Q: The target is bacterial small ribosomal subunit protein bS6: MNKYELALVVNAKIEDDARAAVVEKAKEYVTRAGGTITEVEEWGKKKLAYEIQKMSEGFFYFIQFDASASAPAQIEHKVRIMDNVLRFLCVRKDEA

The starting antibody Fv is: VH: EVTLKESGPALVKPTQTLTLTCTFSGFYDSNYPYLIGWIRQPPGKALEWLANIDWRDEKYYNPSLKNRLTISKDTSKNQVVLTMTNMDPVDTATYYCARVDLLTLDVWGQGTMVTVSS VL: DIQMTQSPSSLSASVGDRVTITCLASEDLGELLAWYQQKPGKAPKLLIYAANRHYSGVPSRFSGSGSGTDYTLTISSLQPEDFATYYCQQQWYSTITFGGGTKVEIK

Computed backbone of the complex, before any changes:
Amino acid sequence: MNKYELALVVNAKIEDDARAAVVEKAKEYVTRAGGTITEVEEWGKKKLAYEIQKMSEGFFYFIQFDASASAPAQIEHKVRIMDNVLRFLCVRKDEA
Amino acid sequence: EVTLKESGPALVKPTQTLTLTCTFSGFYDSNYPYLIGWIRQPPGKALEWLANIDWRDEKYYNPSLKNRLTISKDTSKNQVVLTMTNMDPVDTATYYCARVDLLTLDVWGQGTMVTVSS
Amino acid sequence: DIQMTQSPSSLSASVGDRVTITCLASEDLGELLAWYQQKPGKAPKLLIYAANRHYSGVPSRFSGSGSGTDYTLTISSLQPEDFATYYCQQQWYSTITFGGGTKVEIK
Repeated sequence: MNKYELALVVNAKIEDDARAAVVEKAKEYVTRAGGTITEVEEWGKKKLAYEIQKMSEGFFYFIQFDASASAPAQIEHKVRIMDNVLRFLCVRKDEA
Repeated sequence: EVTLKESGPALVKPTQTLTLTCTFSGFYDSNYPYLIGWIRQPPGKALEWLANIDWRDEKYYNPSLKNRLTISKDTSKNQVVLTMTNMDPVDTATYYCARVDLLTLDVWGQGTMVTVSS
Repeated sequence: DIQMTQSPSSLSASVGDRVTITCLASEDLGELLAWYQQKPGKAPKLLIYAANRHYSGVPSRFSGSGSGTDYTLTISSLQPEDFATYYCQQQWYSTITFGGGTKVEIK
């Protein structure tokens, strides 16, 4: 099992409940890929570049999880096409 | 494992159009929702971003170069194509394609050197 | 347009030295700044994202810090394989911008 981080930027113009649902769906994709979530770090709302024509702000989340090496590709495939996920990055953390 | 490889001419004459192809592999499946960017680096100089394209055909261009750039995709071939018009000796550079996640370039191709001279 | 200013443009250091590289942005990046390492003849490699988070396989001697407009990459104990050029890159605008680079050379 390896340690990973899913960095996630969520649309700031949706309601708090809808935003929470986006994060819960992303966590579901992690667990459905066999991952075990260990921590969720929230940065809150941050201002984005004005040249992103739909959004000027986003909420940042950093989801820590343990999973097999096959999990990132499965997670990335689902997260990349999620409504209201503006950006993401999935990174393995336990390599030096 | 995701890999990317650039292909195109090593030499282009001034005023000609450069066409570069990025071929990628190792995605989860053939419909992987990719986001690919192009970056160049003149010899001994800094990196310069050129353009991005995603699986939805959303496109972003470097504002200083956008009148010269066109980015497109061919999902049937796992390829992204960049064209750059009216090439000039100052455009001599190594050209890279890379995967873009969280506005970072986390997987890069090896690069291809393009020389513009008469 | 965001201007990204790296300093120094080059430096000489010995193995074991602590090396500090700075990146100044013309506006607040909200900690959305990445660092890359590039060796001669090779493509860049992502080291740090979101100011202080390690990408995969990055040794713990590399650390990122900073906020607002001021960001720093630190190598706590320079190793032979760390002699390279380092670039910062703003993750704020979708029109990606890099710093001018910092070349770290052996003394």

A: All structures and binding outcomes here are computed predictions, not assay measurements.

Q: With each chain numbered sequentially, and HC and LC marking the binder's heavy and light chains, what does LC Trp92Tyr in CDR-L3 do?

A: The starting design has no reliable pose, so the tryptophan's contacts are unknown. Predicted binding is improved, making this the current lead. The tyrosine rests against target Lys47, Leu48, Ala49 and Met55, and its smaller ring may fit this surface more easily.

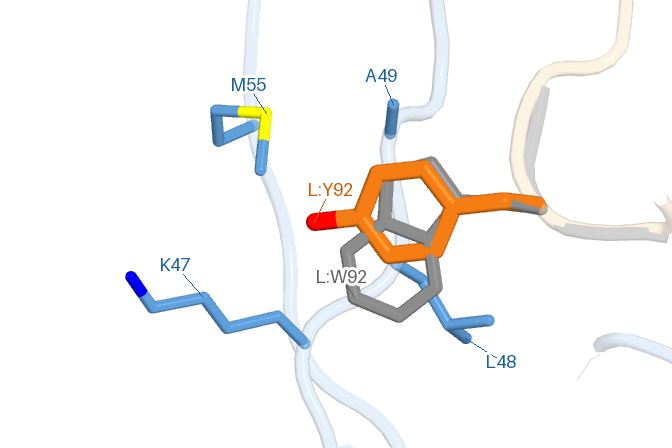
LC Trp92Tyr, with the old side chain gray, the new one orange, and target Lys47, Leu48, Ala49 and Met55 blue. Throughout, dashed lines are the polar contacts of just the one model drawn; the text counts only contacts that most of the models share.

Q: What about HC Pro33Asn, HC Trp55His and LC Gly30Asp?

A: The CDR-H1 proline and CDR-H2 tryptophan both touch target Arg80 and Ile81, while the CDR-L1 glycine grazes Trp43 and Lys46. This variant is expected to be a weaker binder. The asparagine holds target Arg80 and the aspartate forms a salt bridge with Lys46, but the histidine finds no steady partner. That loss, along with a broken salt bridge from HC Arg99 to target Glu76, may outweigh the gain.

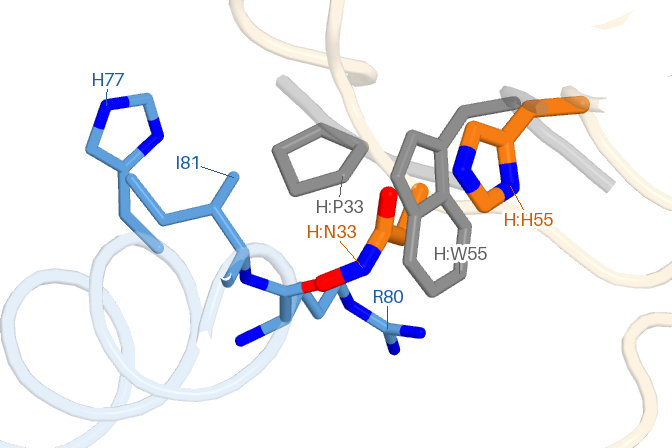
HC Pro33Asn and Trp55His beside target His77, Arg80 and Ile81.

Q: How do HC Tyr32His, HC Leu102Phe and LC Tyr49Asn fare?

A: HC Tyr32 hydrogen-bonds to target Glu76, and HC Leu102 in CDR-H3 lies against Arg87 and Leu89. The framework's LC Tyr49 bonds to target Glu5 and covers Leu89 and Val91. Predicted binding is sharply reduced, leaving no dependable pose. Losing two tyrosines that combine packing with hydrogen bonding could be costly, though no swap is isolated.

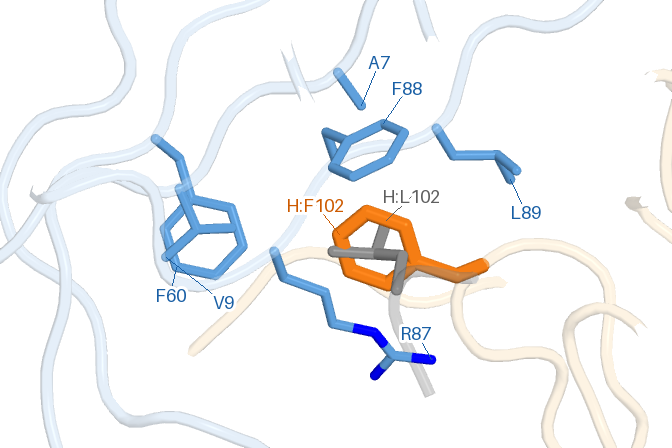
HC Leu102Phe near target Arg87, Phe88 and Leu89.

Q: And HC Arg99Tyr alone?

A: This CDR-H3 arginine pairs with target Glu76, while sitting near the like-charged Arg80. The swap is expected to give a much weaker binder, and its contacts cannot be assigned. Neutral tyrosine cannot make the salt bridge, which probably helps hold the current lead's pose.

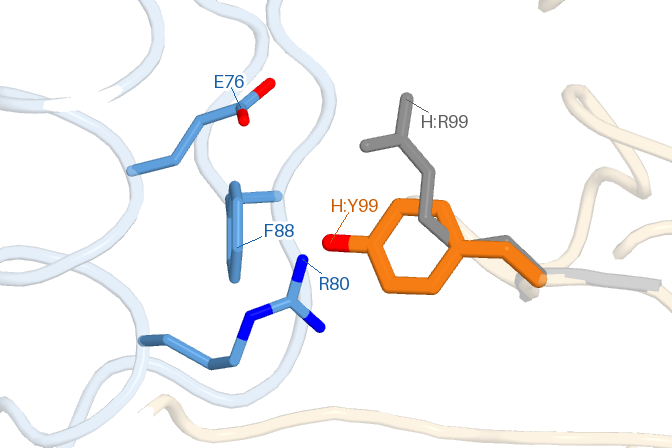
HC Arg99Tyr, overlaid on the earlier pose, with target Glu76, Arg80 and Phe88.

Q: What happens with HC Tyr28Gln and LC Leu32Met?

A: The CDR-H1 tyrosine only brushes target Ala73, Gln74 and His77, and the CDR-L1 leucine meets Phe60. Predicted binding is greatly reduced, with no clear placement. Flexible methionine may sit less well on target Phe60, or the tyrosine may support its own loop.

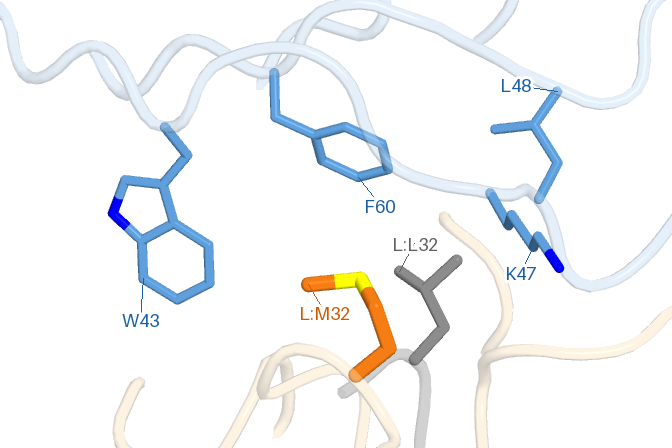
LC Leu32Met among target Trp43, Lys47, Leu48 and Phe60.

Q: What comes of HC Asp29Glu with HC Asp101Trp?

A: HC Asp29 skims target His77. HC Asp101, in CDR-H3, forms a salt bridge with target Arg80, touches Leu89 and lies near the acidic Glu76. Here predicted binding is reduced. The pose moves, putting the tryptophan on target Ala7 and Leu89 and leaving the glutamate without steady contact. The new packing probably fails to repay the CDR-H1 contacts and salt bridge lost at target Arg80.

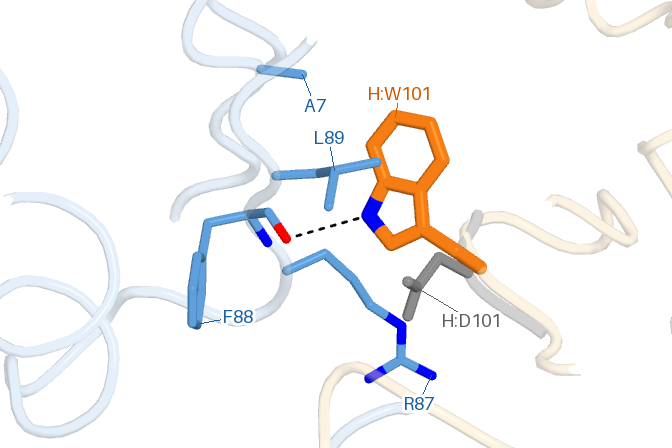
HC Asp101Trp, with the old binder overlaid on the new pose, near target Ala7 and Leu89.

Q: How about HC Trp55Ile and LC Glu31Tyr?

A: The tryptophan leans on target Arg80 and Ile81, while the CDR-L1 glutamate touches Trp43 and pairs with Lys46. A far weaker binder is expected, without a trustworthy pose. Giving up a broad ring, a charge pair or both may be responsible.

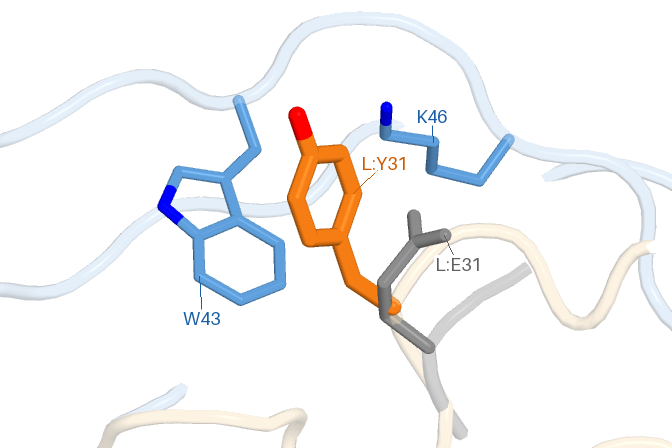
LC Glu31Tyr beside target Trp43 and Lys46.

Q: What do HC Asp101Trp, HC Leu102Glu and LC Tyr93Phe do together?

A: The aspartate pairs with target Arg80, the leucine contacts Arg87 and Leu89, and the CDR-L3 tyrosine touches Ala49. Predicted binding is strongly reduced, and no pose is convincing. Placing a charge against the greasy target Leu89 while removing a salt bridge is a plausible cause.

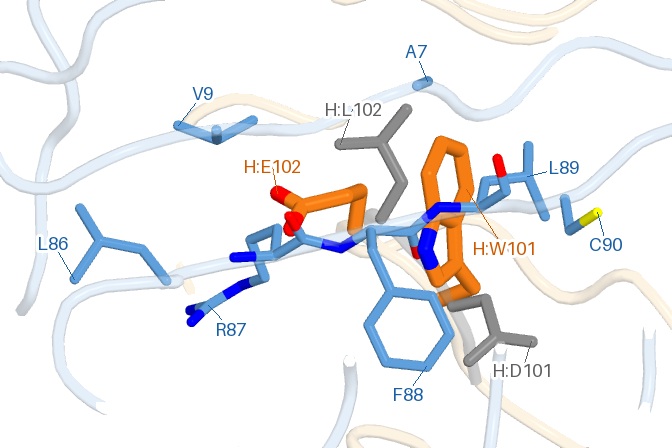
HC Leu102Glu and Asp101Trp, overlaid on the earlier pose, with target Arg87, Phe88 and Leu89.

Q: And HC Pro33Asn with LC Leu32Phe?

A: The proline sits on target His77, Arg80 and Ile81, and the leucine on Phe60. This design is expected to be a stronger binder and becomes the current lead. In a shifted pose, the asparagine touches target Arg87 and hydrogen-bonds to the Phe88 backbone, while the phenylalanine spans Trp43, Lys46 and Phe60. The heavy chain gains target Tyr50 and releases its salt bridge to Glu76. An amide suits exposed backbone and a ring suits an aromatic patch, so either swap may contribute.

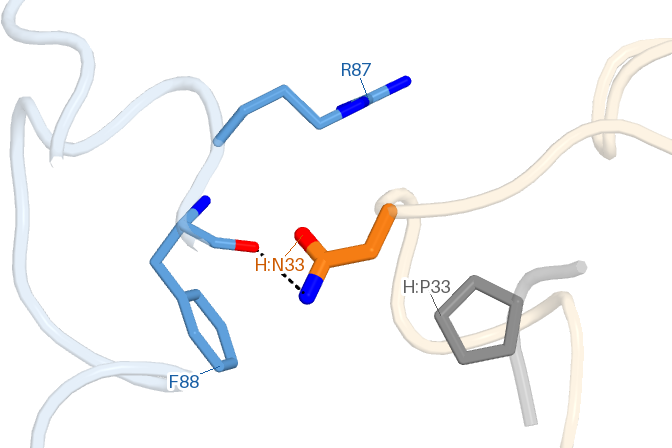
HC Pro33Asn, with the old binder overlaid on the new pose, beside target Arg87 and Phe88.

Q: From there, what about HC Trp55Leu and LC Phe32Pro?

A: The tryptophan now touches target Arg87, and the phenylalanine covers Trp43, Lys46 and Phe60. Predicted binding is heavily reduced, with no settled pose. Proline probably loses the aromatic packing and may distort CDR-L1, though the heavy-chain swap could also matter.

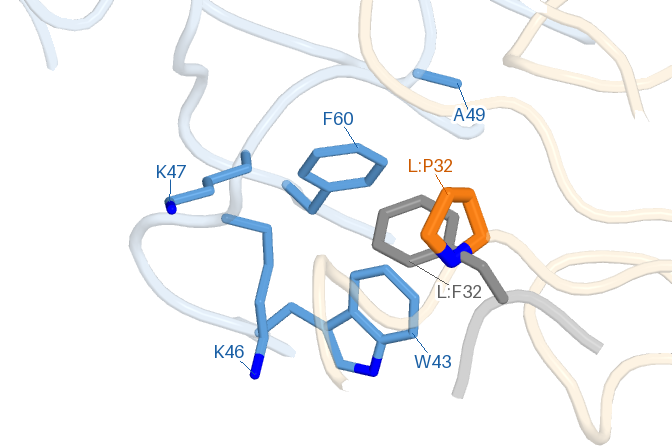
LC Phe32Pro near target Trp43, Lys46 and Phe60.

Q: What follows from LC Tyr55Gln and LC Tyr93Ile?

A: LC Tyr55 in CDR-L2 rests on target Val91, and LC Tyr93 on target Lys47. The pair is expected to make a much weaker binder, which cannot be placed reliably. Flat rings may cover these side chains better than the replacements do.

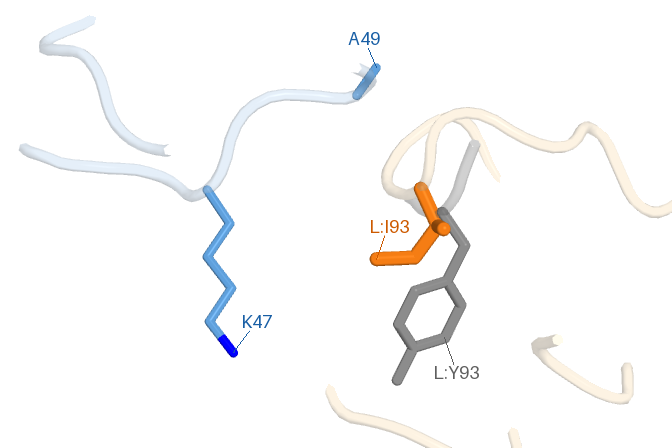
LC Tyr93Ile with target Lys47 and Ala49.

Q: How does the step with HC Tyr32Pro and HC Leu102Phe go?

A: The tyrosine's backbone bonds to target Arg87, and the leucine nestles against Tyr50, Ile52 and Arg87. Predicted binding is greatly reduced, and the new contacts are uncertain. Proline may disturb the backbone geometry, while phenylalanine, also present in the third step, may be too bulky.

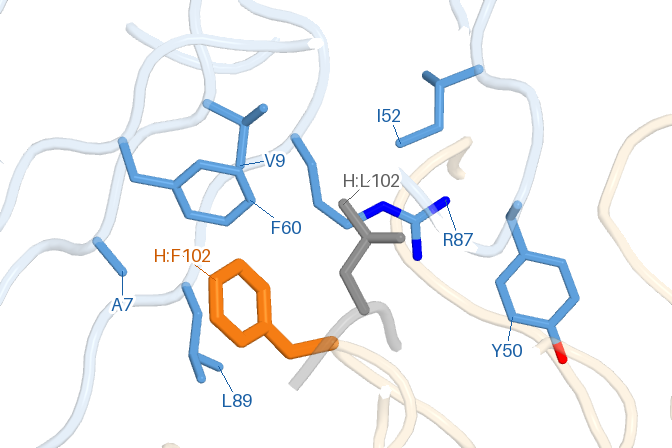
HC Leu102Phe among target Tyr50, Ile52 and Arg87.

Q: What about HC Asp106Trp, LC Arg53Leu and LC Tyr93Gln?

A: The CDR-H3 aspartate has no lasting target contact. The CDR-L2 arginine forms salt bridges with target Glu5 and Glu41 and touches Phe62, while the tyrosine meets Lys47. The variant is expected to be a far weaker binder and lacks a credible pose. Leaving those glutamates unpaired is a likely cost, although the three effects cannot be separated.

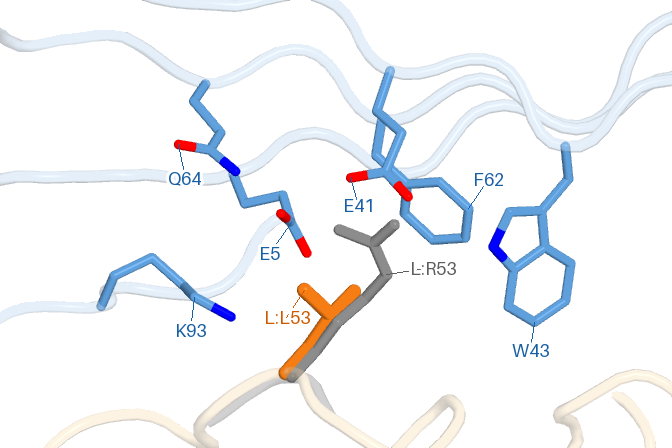
LC Arg53Leu, overlaid on the earlier pose, with target Glu5, Glu41 and Phe62.

Q: And HC Asn31Asp, LC Gly30Asp and LC His54Ser?

A: The CDR-H1 asparagine hydrogen-bonds to target Arg80. The glycine and the CDR-L2 histidine use their backbones to bond to target Lys46 and Lys93, respectively. Predicted binding is improved, and all three swaps join the current lead. HC Asp31 forms a salt bridge with target Arg80, LC Asp30 forms one with Lys46, and the serine keeps the backbone bond. Charge pairing probably helps, though no single swap can be credited.

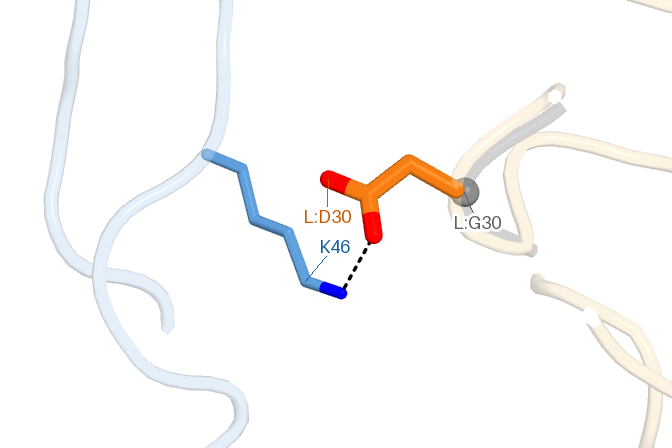
LC Gly30Asp beside target Lys46.

Q: What is the effect of HC Asn33Asp, HC Asp101Lys and LC Ser94Gly?

A: The asparagine bonds to the target's Phe88 backbone, HC Asp101 now just grazes Tyr50 and Leu89, and the CDR-L3 serine pairs backbones with Ala49. Predicted binding is sharply reduced. Both hydrogen bonds disappear, the lysine lands near the positive target Arg80, and HC Leu102 leaves target Tyr50 and Ile52. Repulsion and lost contacts likely outweigh new packing on target Leu89.

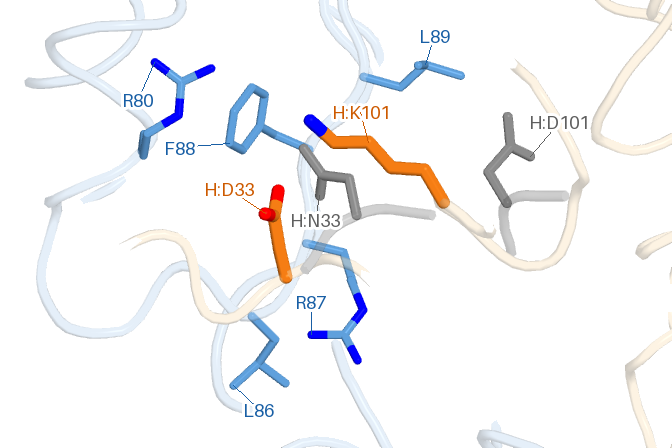
HC Asn33Asp and Asp101Lys near target Arg80, Phe88 and Leu89.

Q: What does LC Ser56Asp do by itself?

A: This CDR-L2 serine touches target Arg92 and hydrogen-bonds to its backbone. A much weaker binder is expected, with no reliable pose. The site may need a small hydrogen-bond donor, and aspartate's side chain is larger and normally cannot donate.

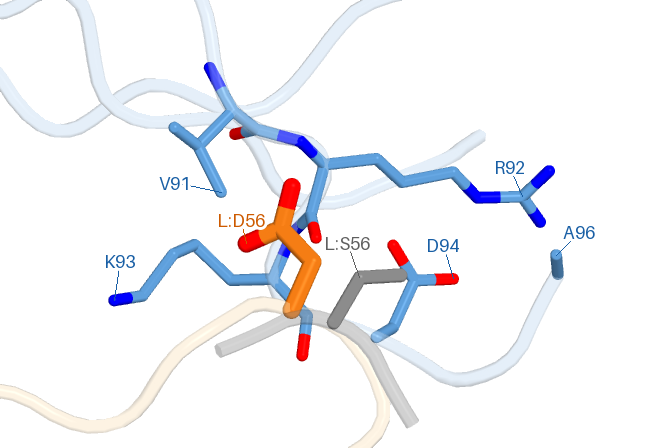
LC Ser56Asp, overlaid on the earlier pose, with target Arg92, Lys93 and Asp94.

Q: How about HC Asp101Leu, LC Tyr55His and LC Ser56Tyr?

A: The aspartate lightly contacts target Tyr50 and Leu89, the tyrosine covers Val91, and the serine holds Arg92. Predicted binding is greatly reduced, leaving the pose unresolved. A bulky replacement for LC Ser56 may again disrupt its hydrogen bond, but the other swaps could share the blame.

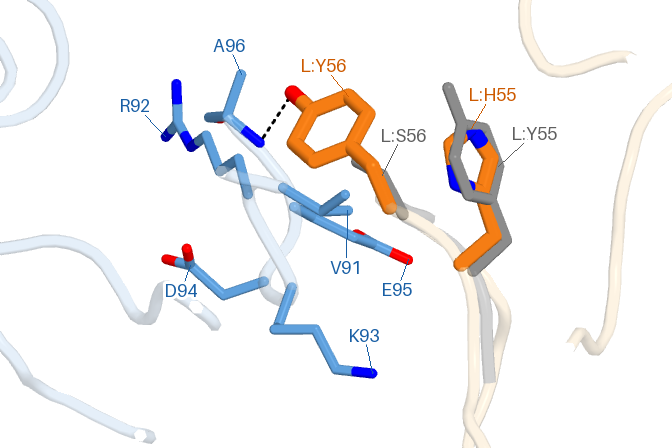
LC Ser56Tyr and Tyr55His along target Val91, Arg92 and Lys93.

Q: Which design is best overall?

A: It carries HC Asn31Asp and Pro33Asn with LC Gly30Asp, Leu32Phe, His54Ser and Trp92Tyr. It is expected to be a far stronger binder than the start, with moderate confidence in the modelled interface.

Its sequence is: VH: EVTLKESGPALVKPTQTLTLTCTFSGFYDSDYNYLIGWIRQPPGKALEWLANIDWRDEKYYNPSLKNRLTISKDTSKNQVVLTMTNMDPVDTATYYCARVDLLTLDVWGQGTMVTVSS VL: DIQMTQSPSSLSASVGDRVTITCLASEDLDEFLAWYQQKPGKAPKLLIYAANRSYSGVPSRFSGSGSGTDYTLTISSLQPEDFATYYCQQQYYSTITFGGGTKVEIK

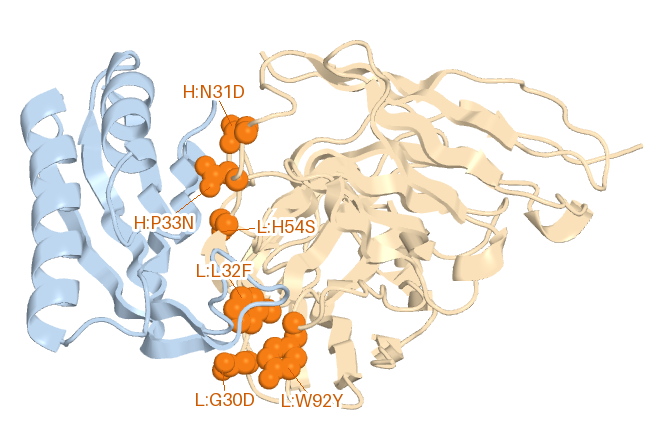
The final complex, with the target pale blue, the binder pale orange and side chains that differ from the start as orange spheres.

Q: What does this target want from a binder?

A: The predictions favor aromatic rings at LC 32 against target Trp43 and Phe60, at LC 92 and 93 against Lys47, and at LC 49 and 55 against Val91. They favor leucine at HC 102 against target Tyr50 and Ile52.

Around that packing, they favor matched charges: aspartates at HC 31 and LC 30 for target Arg80 and Lys46, and arginine at LC 53 for Glu5 and Glu41. Small donors, HC Asn33 and LC Ser56, suit the target backbone at Phe88 and Arg92.

They disfavor acids replacing those donors, proline at position 32 of either chain, bulk or charge at HC 102, and positive charge near target Arg80. Of these preferences, only LC Tyr92 and LC Ser56 rest on single swaps; the others are inferred from contacts and combined swaps.